Designing a minibinder against a DUF2642 protein from Shouchella

Our target is a DUF2642 domain-containing protein from Shouchella. The site lies across its strands and adjoining loops, and our binder is a helical miniprotein of 70 residues. Every structure and every change in binding here comes from a computer prediction, and none is measured.

Here is the target: MSNKAEWQLHDPYVYGMLAKQIGTTIGVQTTRGALRGILKAVQPDHLVVEMGGTPFYVRSQQIIWVHPAKVHQAKAQQVKQKN

And here is the starting binder: SNHVTQAEIIEAMDYAMQLAEKELSLDERFDVMEEWFNEHGKGYLESDRKYSMEELKQHVRDFWEAKKAQ

Computed backbone of the complex, before any changes:
């Protein structure tokens, strides 16, 4: 259904938690594949996930799950690096 | 359409995840997929030319083989 209530009403906790995570990196499993990027916006019918500076518009109906994630990088930023 | 779509890019990235599945952890596979996107996939998405899914997958294969040879 194109009823936005299904996203907001049936998944109110997911929707609410995602709104608090705007600006953070998340992983999204979609029906076509997964992506990881910065959550830029949470709309009633889609997410905007920015990967490599490119916004991806992921419809709620195509989302299987969302999880916190980090851009994987060398631990150099958390410990001395540049040996 | 005469442009590569976001859905086609997602499918190409999923293919990269599949190629690396036996050798890399999940986090490492995301890193490889994102690297492909930043180095190549974004260019396909922004191109005025249409590329077939087979062309995209071939470029993903070439990328993965080159990365493995490092």
């Amino acid at each position: 259904m194109s009823n936005k209530a299904e996203w907001q009403l049936h998944d109110p906790y997911v929707y609410g938690m995602l709104a608090k995570q705007i600006g953070t990196t998340i992983g999204v499993q979609t029906t076509r594949g997964a992506l990881r990027g910065i959550l830029k916006a949470v709309q009633p019918d889609h997410l905007v996930v920015e990967m490599g500076g490119t916004p991806f518009y992921v419809r709620s109906q195509q989302i299987i799950w969302v999880h916190p994630a980090k851009v994987h990088q060398a631990k150099a930023q958390q410990v001395k690096q540049k040996n | 359409s005469n442009h590569v779509t976001q859905a086609e890019i997602i499918e190409a990235m999923d293919y990269a995840m599949q190629l690396a599945e036996k050798e890399l952890s999940l986090d490492e596979r995301f890193d490889v997929m994102e690297e492909w996107f930043n180095e190549h996939g974004k260019g396909y998405l922004e191109s005025d030319r249409k590329y077939s899914m087979e062309e995209l997958k071939q470029h993903v294969r070439d990328f993965w083989e080159a990365k493995k040879a490092q």

The target offers a hydrophobic patch, made of Leu35, Met51 and Phe56, along with the positive charges of Arg32 and Arg36. At the start, the binder's first helix runs past Phe56 and Arg32, while its second covers Met51 and Arg36. Each trial mutates the best design so far and is compared with it.

Trial 1. When introduced into this binder, Q6K and I9M, both in helix 1, have essentially no effect on predicted binding. The binder's Gln6 hydrogen-bonds to the target backbone at Pro55 and Tyr57. Lysine keeps the Pro55 bond and still rests on target Phe56, which Met9 only grazes. Small contact gains elsewhere may offset the losses. We keep the starting design.

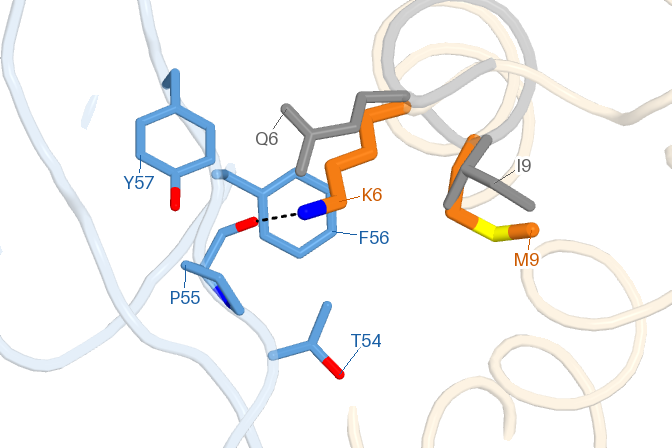
Q6K and I9M beside target Pro55, Phe56 and Tyr57, with old side chains gray, new ones orange and target residues blue. In every panel, a dashed line is a polar contact in that particular model; the description keeps to bonds found in a majority of the models.

Trial 2. The modeled complex suggests that D31L with E34W greatly loosens binding. Asp31 and Glu34, on binder helix 2, form salt bridges with target Arg36. Their hydrophobic replacements cannot pair with that charge, which is a plausible cause, but the variant has no reliable placement for us to inspect.

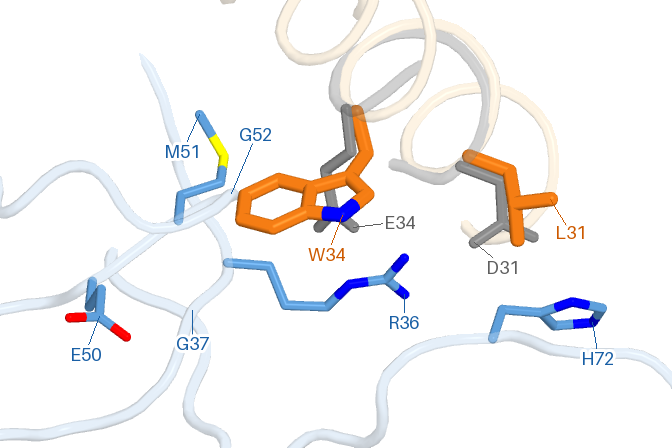
D31L and E34W laid onto the earlier design's pose, near target Arg36, Met51 and His72.

Trial 3. Were the binder to take on E11L, the predicted result would be a loss of binding. Glu11 in helix 1 makes a salt bridge with target Arg32. Leucine still lies against that arginine, so touching it is apparently no substitute for matching its charge.

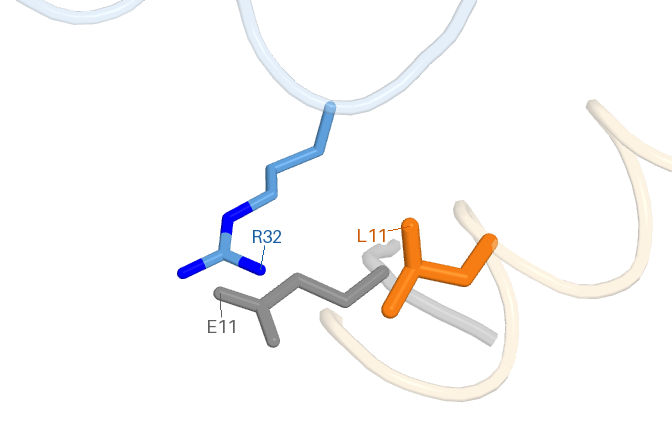
E11L beside target Arg32.

Trial 4. Under the Q6M variant, interaction with the target is expected to be disfavored. Methionine stays against target Phe56, but it has no side-chain amide to bond with the backbone of Pro55 and Tyr57. The binder's Ile9 also leaves target Phe56, and Ile10 leaves Leu35. Glutamine's hydrogen bonds may help seat this end of the helix.

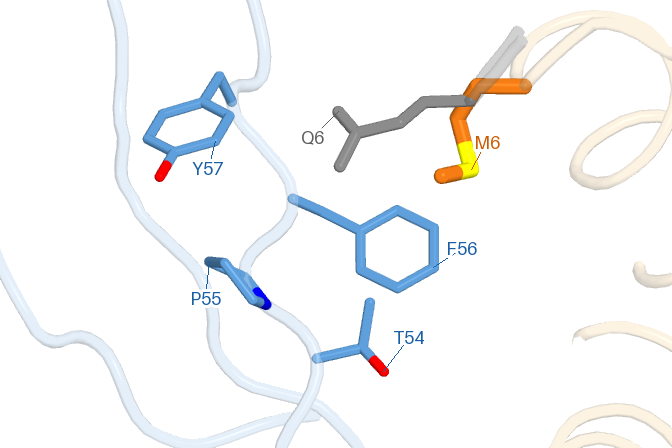
Q6M beside target Pro55, Phe56 and Tyr57.

Trial 5. Now the mutant A7E with D62E: predicted binding is enhanced. Ala7 in helix 1 has no lasting contact, whereas Glu7 brushes target Arg32 and Gln62. Binder position 62, in helix 3, stays off the interface. Extra negative charge near Arg32 could explain the gain, though we cannot separate the mutations. We carry both forward.

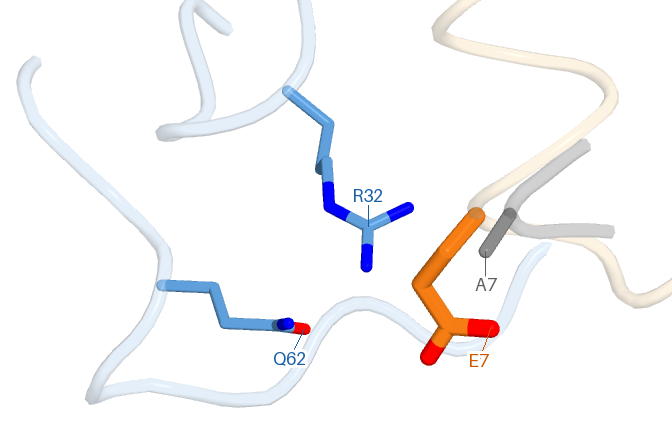
A7E beside target Arg32 and Gln62.

Trial 6. Introduced together, D14N and E34F severely impair predicted binding. Asn14 in helix 1 gains a hydrogen bond to the backbone of target Ala34. Phe34 keeps glutamate's contact with target Met51 but gives up the salt bridge to Arg36. The binder shifts, and its Asp31 loses its bridge to Arg36 too, so leaving that arginine unpaired may be the cost.

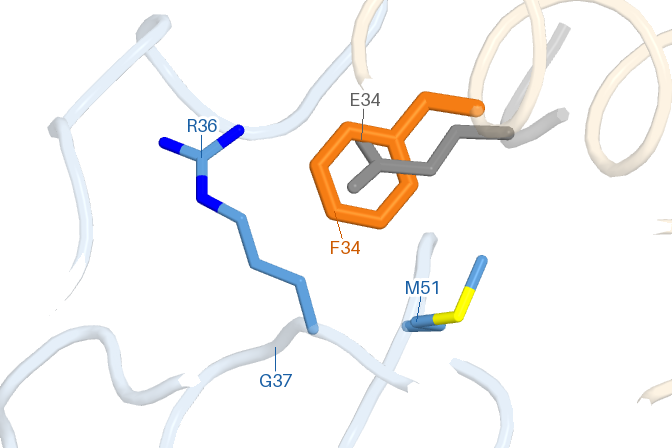
E34F beside target Arg36, Gly37 and Met51.

Trial 7. The model suggests that D14N with D27Q loosens binding. Asn14 sits on target Gly33 just as aspartate does. In helix 2, Asp27 only skims target Arg36, while Gln27 reaches His72 and bonds to the backbone of Lys70. These contacts do not explain the loss, although each mutation removes a negative charge facing a positive surface.

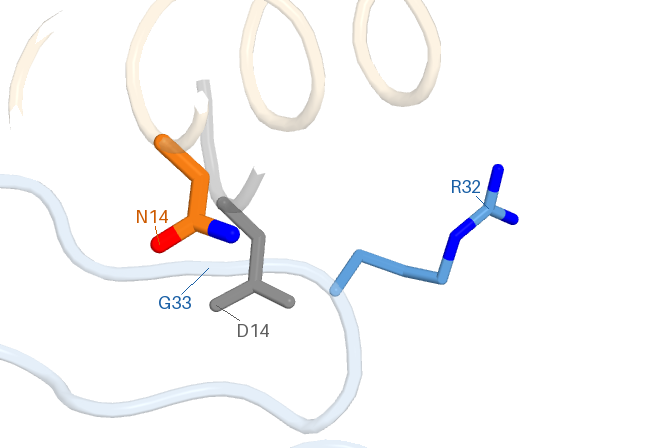
D14N beside target Arg32 and Gly33.

Trial 8. Were the binder to take on I10V and F30D, we would expect a large loss of binding. Ile10 in helix 1 covers target Arg32, Gly33 and Phe56, and Phe30 in helix 2 lies along Ala34, Leu35 and Arg36. The variant finds no dependable docking arrangement. Putting a small charged group in place of a packed aromatic ring is the more drastic change.

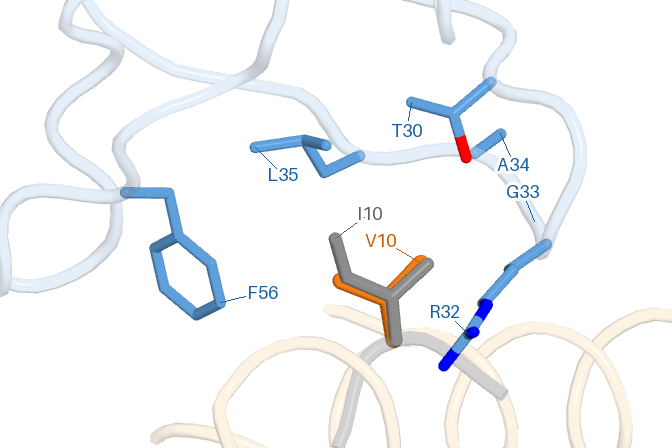
I10V among target Arg32, Gly33, Leu35 and Phe56.

Trial 9. Under I10V alone, the predicted interaction is unaffected. Valine is one carbon shorter, yet it still reaches target Arg32, Gly33 and Phe56. That points to F30D as the main source of the previous loss. Ile10 stays.

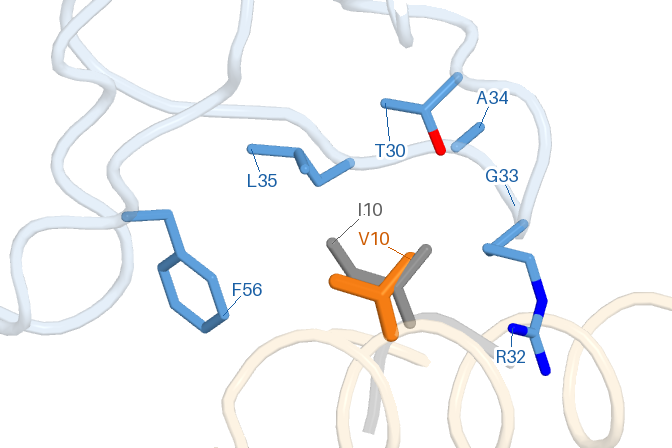
I10V with target Thr30, Arg32, Gly33 and Phe56.

Trial 10. Next, the mutant I9M with R29Q: computed binding is enhanced. Met9 rests on target Phe56, as isoleucine does, and position 29 in helix 2 has no steady contact either way. Elsewhere, binder Ile10 now meets target Leu35, and Met33 meets Met51. The hydrophobic surfaces may fit more snugly, but neither mutation can claim the credit alone. Both go forward.

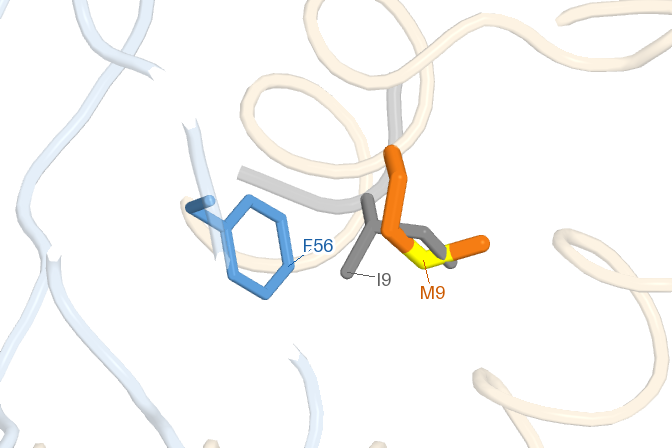
I9M beside target Phe56.

Trial 11. When introduced into this binder, D14L and M33R sharply impair predicted binding. Asp14 lies against target Gly33, and Met33 in helix 2 against Met51. The model cannot place the variant with confidence. We can only infer that losing an acid, while putting a positive charge between the hydrophobic patch and target Arg36, suits this site poorly.

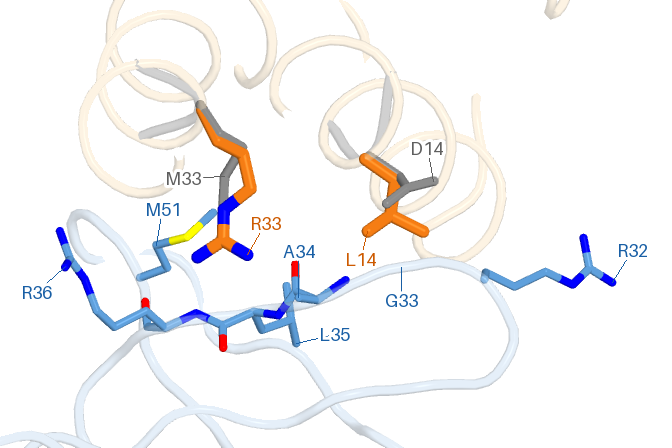
D14L and M33R laid onto the earlier design's pose, near target Gly33, Arg36 and Met51.

Trial 12. Modeling suggests that M13F with E34A greatly loosens binding. Met13 in helix 1 nestles against target Met51 and Phe56, where a rigid ring might crowd its neighbors. Alanine at binder position 34 cannot keep the salt bridge to target Arg36. With no trustworthy structure for the variant, either explanation remains open.

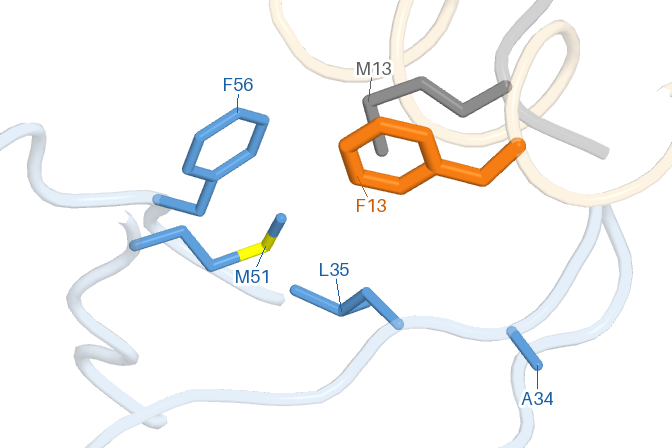
M13F among target Ala34, Leu35, Met51 and Phe56.

Trial 13. Were the binder to take on M33Q, the predicted result would be an improvement in binding. Glutamine keeps methionine's contact with target Met51 and adds hydrogen bonds to the backbone of Ala34 and Arg36. Among other shifts, binder Asp14 gains a bond to target Ala34, while Lys42 loses its bond to Gly52. A similarly sized side chain with an amide tip seems to satisfy the strand's exposed backbone. We keep Gln33.

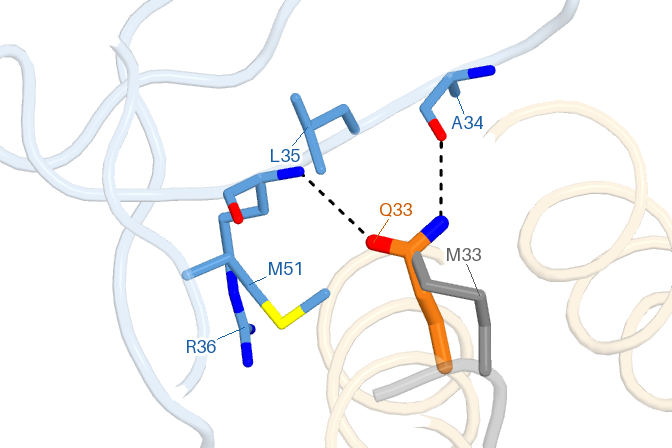
M33Q beside target Ala34, Leu35, Arg36 and Met51.

Trial 14. Under the Q33A and E34D variant, the modeled interaction is about the same. Alanine gives up the contacts of Gln33, while Asp34 leaves target Met51 but holds the salt bridge to Arg36. Binder Ile10 regains target Leu35, and Lys42 regains Gly52, which may compensate. So Gln33 is dispensable in this setting, but the best design so far stands.

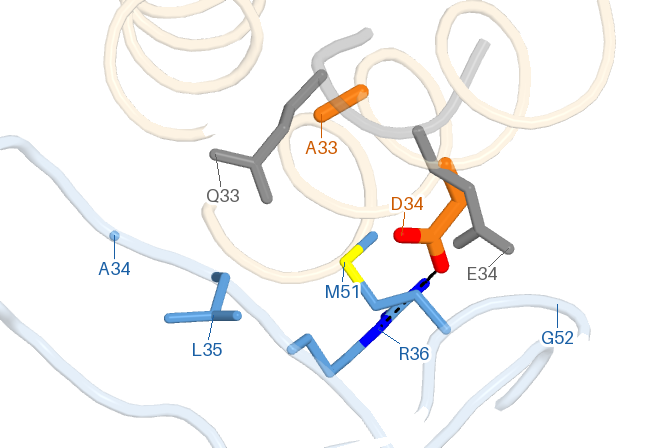
Q33A and E34D beside target Ala34, Arg36 and Met51.

Trial 15. Take the mutant D27N: predicted binding is preserved. Binder residue 27 now hydrogen-bonds to target Arg36 through its own backbone, which asparagine can do equally well. Asp27 remains.

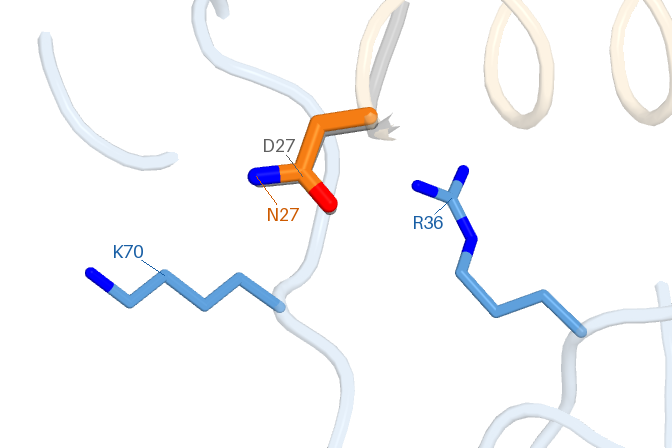
D27N beside target Arg36 and Lys70.

Trial 16. Introduced together, D27S and L45Y have no appreciable effect on predicted binding. Serine also keeps the backbone bond to target Arg36. Farther along helix 2, Leu45 hardly reaches target Thr54, whereas tyrosine settles on Thr54 and Phe56. Binder Gln6 loses its bond to Pro55, perhaps canceling that gain. Neither mutation is kept.

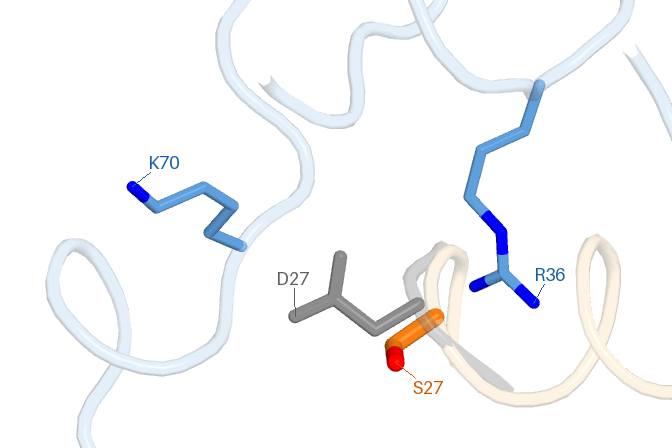
D27S beside target Arg36 and Lys70.

Trial 17. The modeled complex suggests that Q6I with Q33D greatly loosens binding. Ile6 still touches target Phe56 but cannot bond to the backbone around it. Asp33 only grazes target Ala34, losing glutamine's hydrogen bonds and its contact with Met51. Binder Asp14 and Asp27 lose their bonds as well. Releasing the target's backbone from both helices at once probably accounts for the drop.

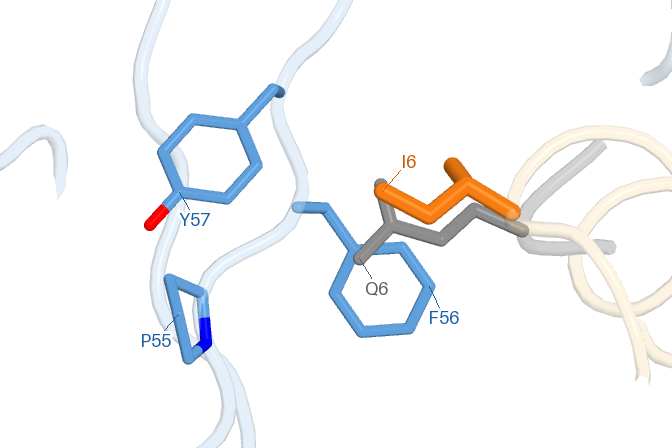
Q6I beside target Pro55, Phe56 and Tyr57.

Trial 18. Were the binder to take on E8T and L45H, we would expect a loss of binding. Glu8 in helix 1 lightly touches target Arg32, as Leu45 does Thr54, and neither replacement holds a contact. Binder Asp27 and Asp31 pick up target His72, so the contacts give no clear explanation. Weaker attraction to Arg32 is one possibility.

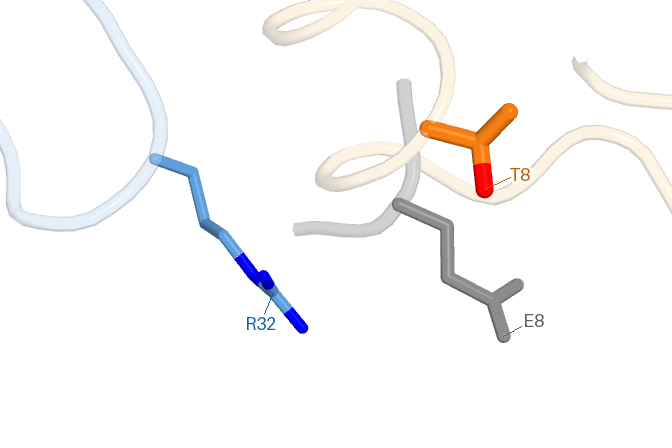
E8T beside target Arg32.

Trial 19. Under the E8K and E11L variant, the interaction is predicted to be strongly disfavored. Leu11 again trades the salt bridge to target Arg32 for simple packing, Lys8 makes no stable contact, and binder Glu7 leaves Arg32. The drop exceeds that for E11L alone in the starting design, plausibly because lysine adds repulsion near the arginine.

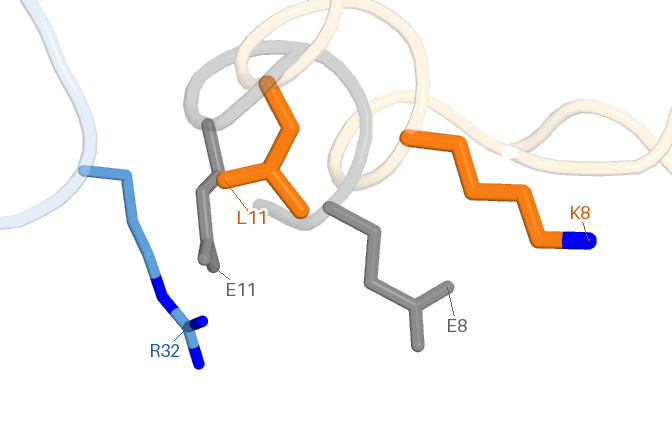
E8K and E11L beside target Arg32.

The best design overall, then, comes from trial 13 and carries A7E, I9M, R29Q, M33Q and D62E. Its interface is confidently modeled, and it is predicted to bind far better than the start.

Here is its sequence: SNHVTQEEMIEAMDYAMQLAEKELSLDEQFDVQEEWFNEHGKGYLESDRKYSMEELKQHVREFWEAKKAQ

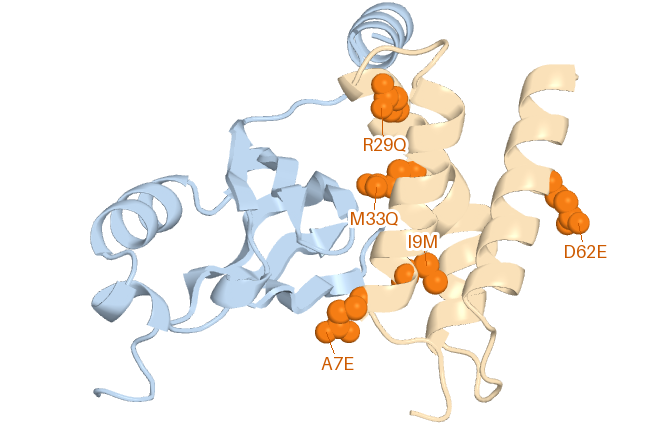
The whole final complex, with the target pale blue, the binder pale orange and side chains that differ from the start as orange spheres.

So what does this target want? The predictions favor a hydrophobic center with acids around it. Binder Met9, Ile10, Met13, Phe30 and Phe37 cover the patch around target Leu35, Met51 and Phe56. Valine serves at position 10, but position 30 appears to need its large nonpolar side chain. Glu11 should pair with target Arg32, with Glu7 and Glu8 nearby, and acids at binder positions 31 and 34 should face target Arg36. Aspartate is tolerated at 34, at least alongside Ala33.

The predictions also favor side chains that hydrogen-bond to the target's backbone. Glutamine does this at binder positions 6 and 33, although lysine at 6 and alanine at 33 each break even with a partner mutation. Position 27 accepts aspartate, asparagine or serine. The predictions argue against purely hydrophobic side chains at 6 and 11 and against aspartate at 30. Less certainly, since these changes come only in pairs, they also argue against removing the acids at 14, 31 or 34, placing a charge at 33, or adding positive charge near the target's arginines.